The target is antibiotic biosynthesis monooxygenase from a Chloroflexota bacterium.

Target sequence: MIIFEWSLRLAGDGEPPAAEDTGIWLQRQFAGIGWPPPRIFHSNADRDLLRVECRFEDLDSFESAWPRFESAGLGRRLGRELGLEFDDASECRQLYSTQYVRSAVDET

Starting minibinder: SEPREPTPAERREFERKFREYQRLKRIIEANGNRPTPEQEAERERLGRELLAMVREFAGQPPSQYLEYEVLDIDLLDDGQLIITQRPKPKR

Structure prediction before any mutation:
């Protein structure tokens, strides 16, 4: 399983949209490019920061989907439609079972 | 590609590199998370090599579109690895 995460912050001095409205907008964009529906939640550490999470089955699925994400131009549209911008910290977490590397050590 | 088991030699090499990686992580953490340029280069090298091995065993060939900066490799209590990485476009 792959978890792709990034953050959104308020781009200017306006009022931020409700997290629910941001979620609906992002779900429409991601459906339009064939990405999995995102989950959105407030950061506990920074209330002005929205965390966005997409889950992929594996790295192949994530990497195959990347060109459509990159070409979607979401940064400009986030600014114009929601008053939000990407925070510059994006991370991909991959969960691996260690059975591929531990099975010989654990066998008795 | 299909997942495969590492050979005994590959398992030993992975375990050796992972122990080196963990040792380096502890040294950097003990120094306030301030690696020297040499420590940073070695952590990056070990992380990249470990990721490549894990992908090989998982049947996941190198990406055409992305390369990765390995931020962390951690072993969970249940024996699973978590790899945290930052995707970058290949250029």
């Amino acid at each position: 399983m792959i978890i792709f995460e990034w953050s959104l912050r308020l781009a200017g001095d306006g009022e931020p949209p409700a997290a629910e409205d941001t979620g609906i907008w992002l779900q429409r964009q991601f459906a339009g490019i064939g990405w999995p529906p995102p989950r959105i939640f407030h950061s506990n550490a920074d209330r002005d920061l929205l965390r966005v999470e997409c889950r992929f089955e594996d790295l192949d699925s994530f990497e195959s989907a990347w060109p459509r994400f990159e070409s979607a131009g979401l940064g400009r549209r986030l600014g114009r439609e929601l008053g939000l911008e990407f925070d510059d910290a994006s991370e991909c977490r991959q969960l691996y079972s260690t059975q591929y590397v531990r099975s010989a050590v654990d066998e008795t | 590609s299909e997942p495969r088991e590492p050979t005994p030699a590959e398992r030993r090499e992975f375990e050796r590199k992972f122990r080196e990686y963990q040792r380096l992580k502890r040294i950097i953490e003990a120094n306030g998370n301030r690696p020297t340029p040499e420590q940073e280069a070695e952590r990056e090298r070990l992380g990249r090599e470990l990721l490549a091995m894990v992908r090989e065993f998982a049947g996941q060939p190198p990406s055409q579109y992305l390369e990765y900066e390995v931020l962390d490799i951690d072993l969970l209590d249940d024996g699973q690895l978590i790899i945290t990485q930052r995707p970058k476009p290949k250029r």

All structures and effects on binding here are computed predictions, not measurements.

## Candidate 1

Q: Does the binder with R4→N, L66→V and P87→R bind better or worse than the starting design?

A: Far worse, by prediction. Binder loop residue R4 grazed target Y100, while strand residues L66 and P87 both leaned on target W66. Disturbing that aromatic contact may be costly, but the new complex cannot be modelled reliably. The start remains the working design.

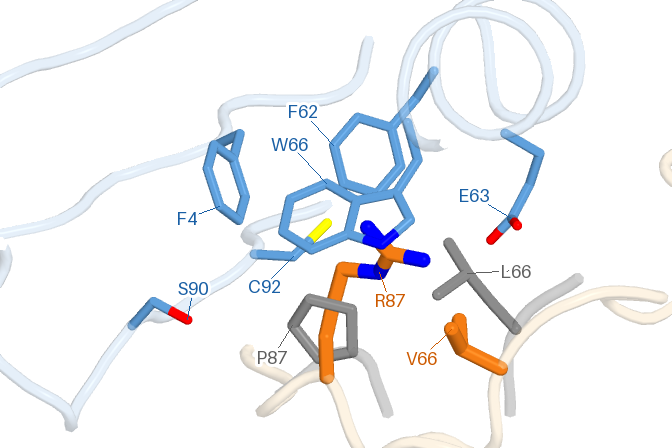
P87→R and L66→V near target F62 and W66, with old side chains gray, new ones orange and target residues blue. Each close-up shows one of several predicted models, with close polar atoms joined by dashes; some don't hold up in repeat predictions, and the text doesn't count them.

## Candidate 2

Q: Should I prioritize I82→A with P87→D?

A: No; predicted binding falls steeply, and no dependable arrangement emerges. These binder strand positions covered target L95 and W66. Alanine is short and aspartate charged, so either could suit those hydrophobic neighbors poorly.

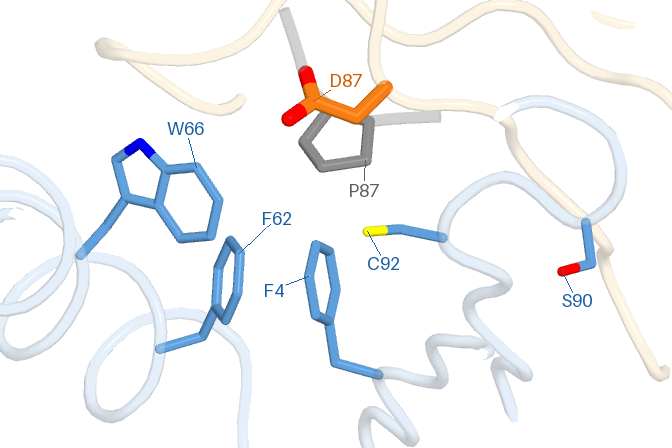
P87→D near target F4, F62 and W66.

## Candidate 3

Q: Could Q80→N and Q85→M cost the binder some grip?

A: No, the modelled grip tightens. On the binder's second strand, Q80 only skimmed the target, whereas N80 meets target L95 and hydrogen-bonds to S97. Binder M85 keeps glutamine's backbone pairing with target C92 and offers it a less polar neighbor. Either may help, and both enter the working design.

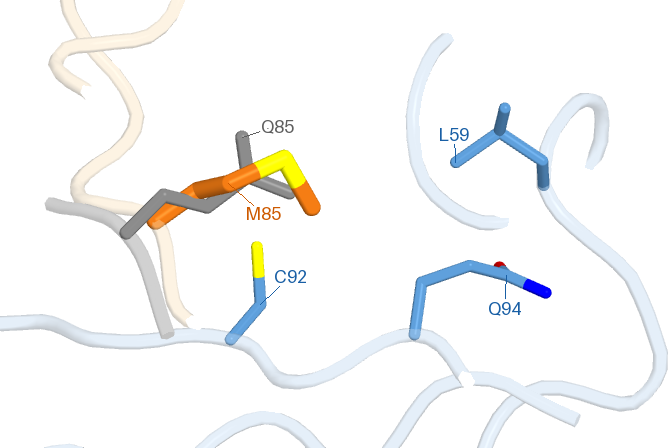
Q85→M near target L59, C92 and Q94.

## Candidate 4

Q: Weaker or stronger: the binder with E15→Q and Q60→E?

A: Weaker, in the prediction. Q15, in the binder's first helix, gains a hydrogen bond to the backbone of target Y100. Binder loop residue E60 keeps its predecessor's contacts with target L59 and Y96 and adds a hydrogen bond to Q94. These gains leave the decline unexplained, and the pair is dropped.

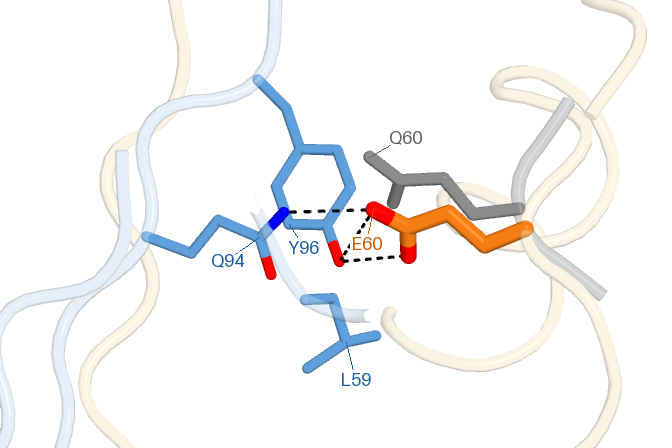
Q60→E near target L59, Q94 and Y96.

## Candidate 5

Q: Does the binder with L66→F and L71→G bind more or less avidly than the working design?

A: Much less avidly, the model suggests. On the binder's first strand, F66 adds contact with target F62, but G71 has no side chain to reach target E91. Binder P87 also leaves target W66. Crowding by phenylalanine or a strand loosened by glycine could be responsible.

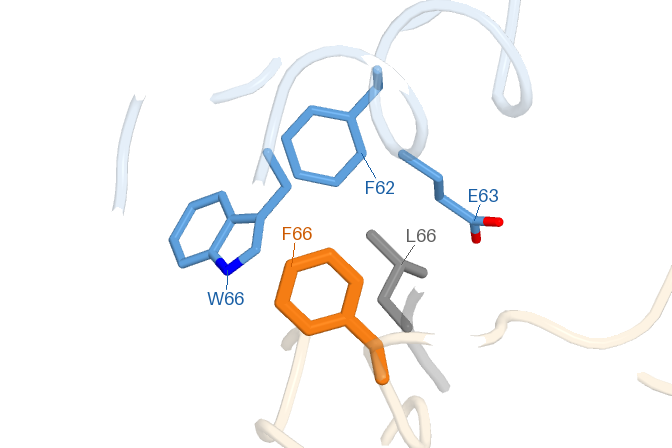
L66→F near target F62, E63 and W66.

## Candidate 6

Q: Are R19→A and L51→F expected to increase affinity?

A: No; little change is expected. Binder helix position 19 has no lasting target contact either way. In the second helix, F51 trades a faint brush with target Y96 for contact with L59, with no evident benefit. Neither mutation is kept.

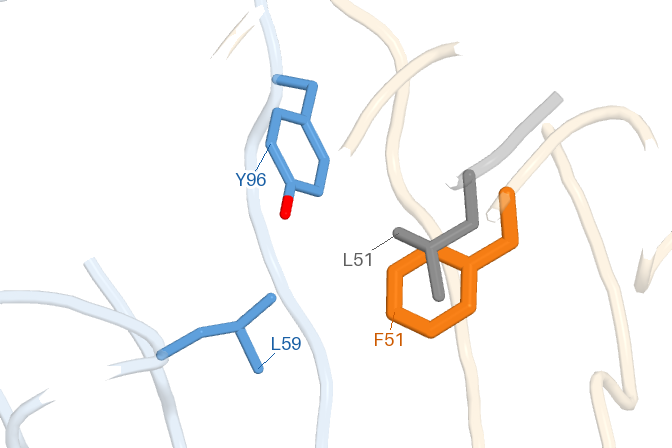
L51→F near target L59 and Y96.

## Candidate 7

Q: Does the variant with A58→E, Q60→E and N80→W bind the target better or worse than the working design?

A: Better; computed binding improves. Binder W80 gives up the hydrogen bond to target S97 but lies across L95, Y96 and S97, plausibly burying more surface. Binder helix position 58 stays against target Y96, and E60 again bonds to Q94, although binder R55 loses its salt bridge to target E63. All three carry forward, with their contributions unresolved.

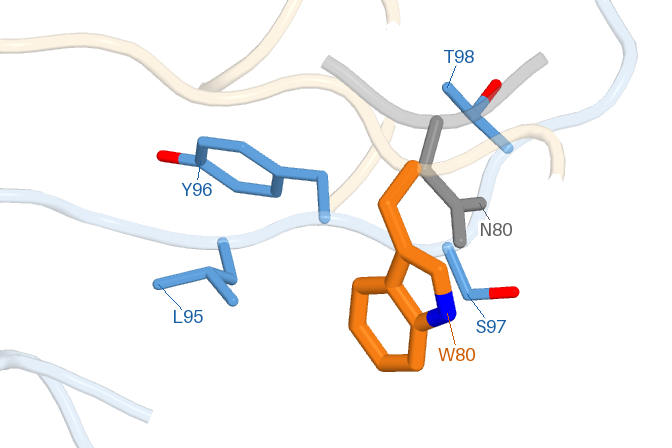
N80→W near target L95, Y96 and S97.

## Candidate 8

Q: Does a binder with F18→V, F57→E and R86→G deserve priority?

A: No; predicted binding drops sharply. Binder positions 18 and 86 had little or no target contact. Helix position 57 still touches target Y100, but with a charged group replacing a ring, probably a poorer match. Glycine may also slacken the second strand, as binder P87 and P89 lose target W66 and E70.

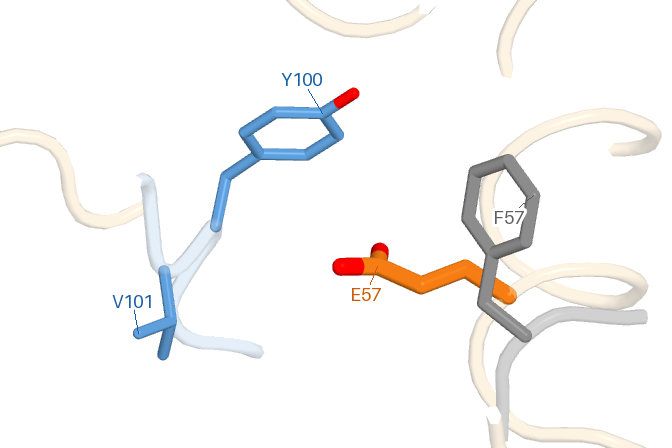
F57→E near target Y100 and V101.

## Candidate 9

Q: Could W80→D, M85→Y and P87→I loosen the binder's hold?

A: Yes, the modelled hold loosens. Along the binder's second strand, Y85 adds a hydrogen bond to target Q94, and I87 reaches target F4 and pairs with the S90 backbone. However, binder D80 loses target Y96, and P89 leaves target E70. Losing tryptophan's broad surface or proline's rigidity may outweigh the additions.

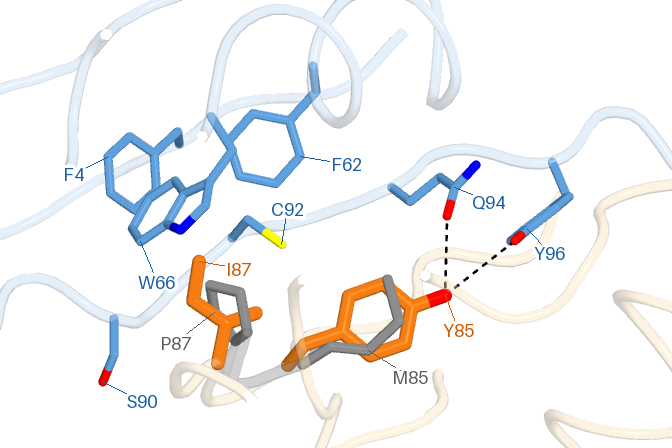
P87→I and M85→Y near target F4, W66, S90 and Q94.

## Candidate 10

Q: With Y68→Q and I82→V, is binding weaker or stronger?

A: Weaker, as computed. Binder strand residue Y68 touched target F62, E63 and C92 and hydrogen-bonded to E63; glutamine keeps none of this. Binder V82 still meets target R93 and L95, making the missing tyrosine the likelier cause.

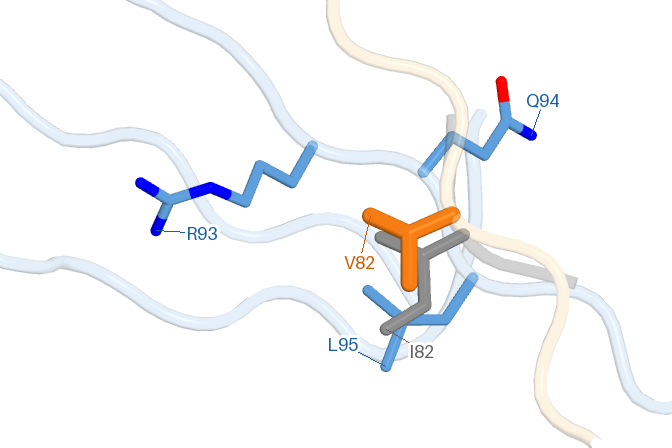
I82→V near target R93 and L95.

## Candidate 11

Q: Do F14→Q, L71→A and T84→V make the binder more or less avid?

A: Far less avid, by prediction, and its placement becomes uncertain. Binder helix residue F14 rested against target Y100 and V101, while strand residues L71 and T84 met target E91 and R93. Lost hydrophobic bulk at 14 and 71 is one possible explanation.

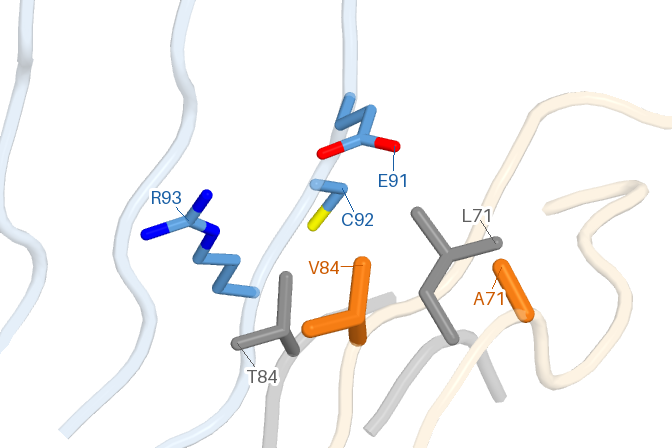
T84→V and L71→A near target E91, C92 and R93.

## Candidate 12

Q: Should affinity rise with Y65→F and I83→L?

A: No; a large decrease is expected. Binder loop residue F65 still touches target P67. Binder L83 stays beside target Y96 but loses backbone pairing with Q94, and P87 loses target W66 and S90. Isoleucine, branched close to the backbone, may hold this strand in shape better.

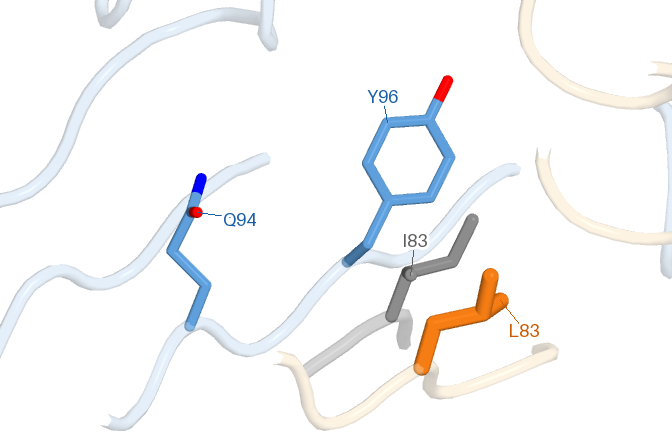
I83→L near target Q94 and Y96.

## Candidate 13

Q: Is binding better or worse with F18→L, E60→L and L81→I?

A: Neither; it is predicted to be about the same. Binder L18 only grazes target T98, and L60 forfeits hydrogen bonds to target Q94 and Y96. Binder I81 keeps its backbone pairing with target Y96, while G79 gains one with T98. Gains may offset losses, and the working design stays.

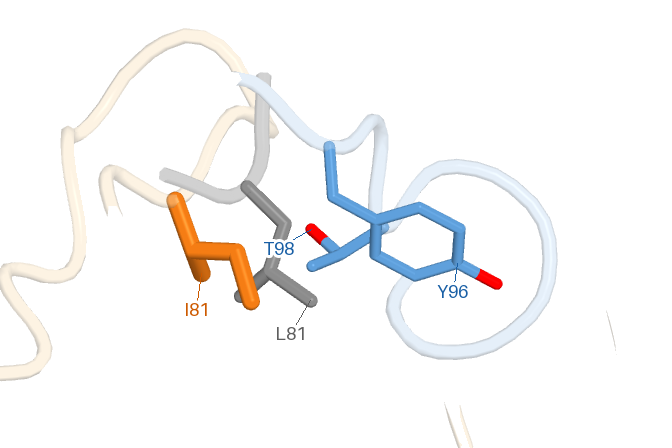
L81→I near target Y96 and T98.

## Candidate 14

Q: Should F57→M, L81→W and I83→T move up my list?

A: No; computed binding falls, and the binder sits differently. Its positions 81 and 83 now pair with the backbone of target Q99 and S97 instead of Y96 and Q94, while M57 leaves target Y100. The original side chains probably help set the strand's alignment.

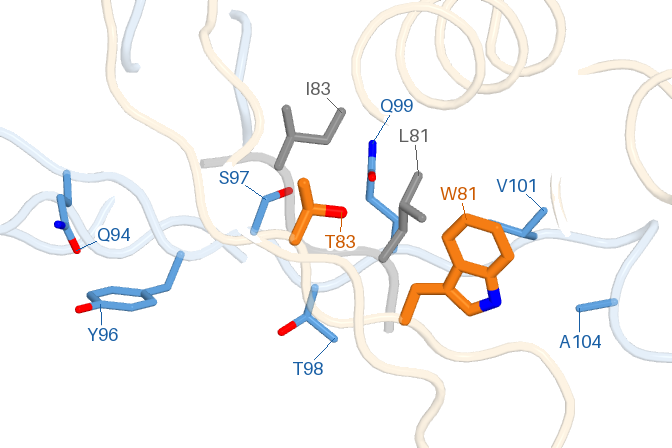
L81→W and I83→T near target Q94, Y96, S97 and Q99.

## Candidate 15

Q: Might Y65→I and L71→N cost some grip?

A: Yes, the predicted grip slackens. Binder I65 adds contact with target W66, and N71 hydrogen-bonds to target E91 where leucine rested against it. Binder L75 loses target V101, and P87 loses S90 and E91. Every replacement of L71 accompanies a predicted decline, hinting that its nonpolar bulk matters, though none is tested alone.

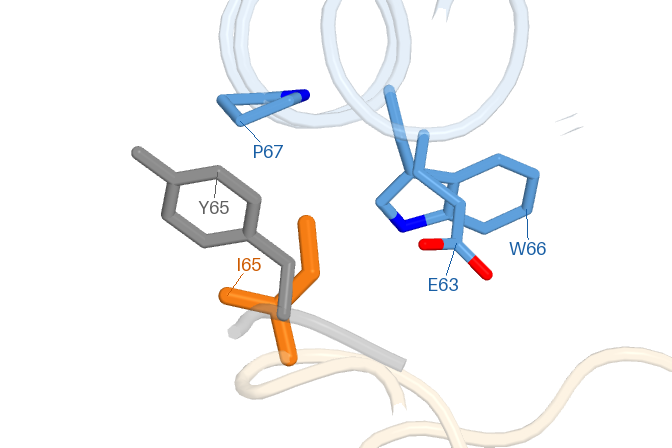
Y65→I near target W66 and P67.

## Candidate 16

Q: Weaker or stronger with E15→D and E58→K?

A: Weaker, according to the model. The shorter binder D15 loses a hydrogen bond to target S103 and contact with A104. Binder K58 touches target Y96 and Y100, but R11 and F14 leave Y100. Reduced contact from the binder's first helix may explain the drop.

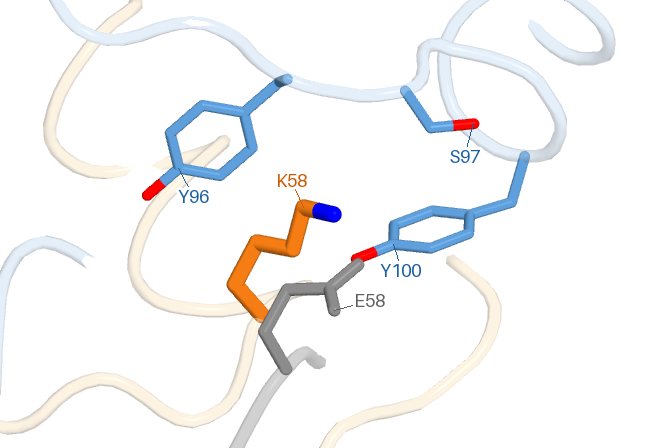
E58→K near target Y96 and Y100.

## Candidate 17

Q: Do E5→R, E15→Q and L66→I give more or less avid binding?

A: More avid, in the prediction. Binder loop position 5 remains without stable target contact. Binder Q15 hydrogen-bonds to the backbone of target Y100 instead of to S103, and I66 keeps target W66 while adding E63. All three are kept. E15→Q also appears in the unsuccessful candidate 4, so it cannot simply take the credit.

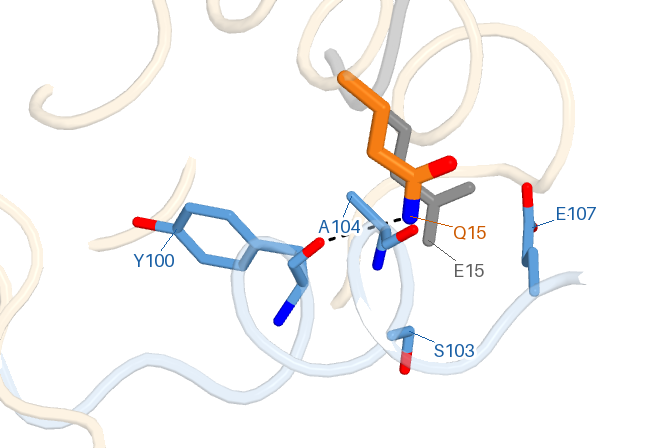
E15→Q near target Y100, S103 and A104.

## What the target favors

Candidate 17 is the best design overall, predicted to bind far better than the start, with a confidently modelled interface. It carries E5→R, E15→Q, A58→E, Q60→E, L66→I, Q80→W and Q85→M.

Final sequence: SEPRRPTPAERREFQRKFREYQRLKRIIEANGNRPTPEQEAERERLGRELLAMVREFEGEPPSQYIEYEVLDIDLLDDGWLIITMRPKPKR

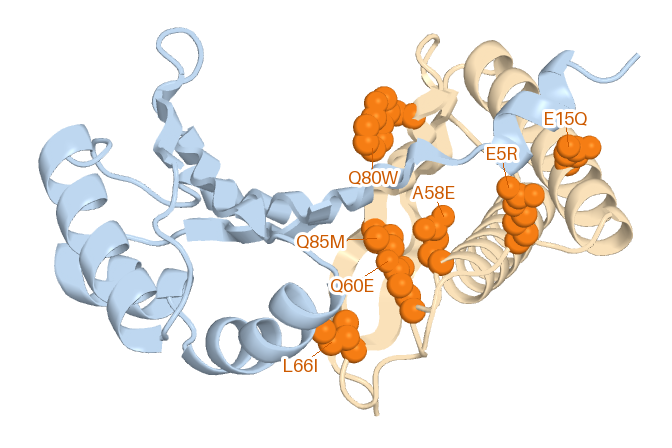
The final complex, with the target pale blue, the binder pale orange and side chains that differ from the start as orange spheres.

The predictions favor a binder strand whose positions 81, 83 and 85 pair with the backbone of target Y96, Q94 and C92. Suitable side chains are leucine or isoleucine at 81, isoleucine at 83 and methionine at 85, with a broad tryptophan at 80 covering target L95 to S97.

Around target F62, E63 and W66, they favor isoleucine or leucine at binder 66, tyrosine at 68 and proline at 87. Binder L71 suits target E91, and the rings of binder F14 and F57 suit target Y100. Binder Q15, E58 and E60 supply hydrogen bonds to target Y100, Q94 and Y96.

The predictions disfavor charges at binder 57 or 87, small or polar residues at 71, and mutations that disturb the strand pairing. Since every candidate combines mutations, these preferences are inferences, and an added contact alone is no guarantee of better predicted binding.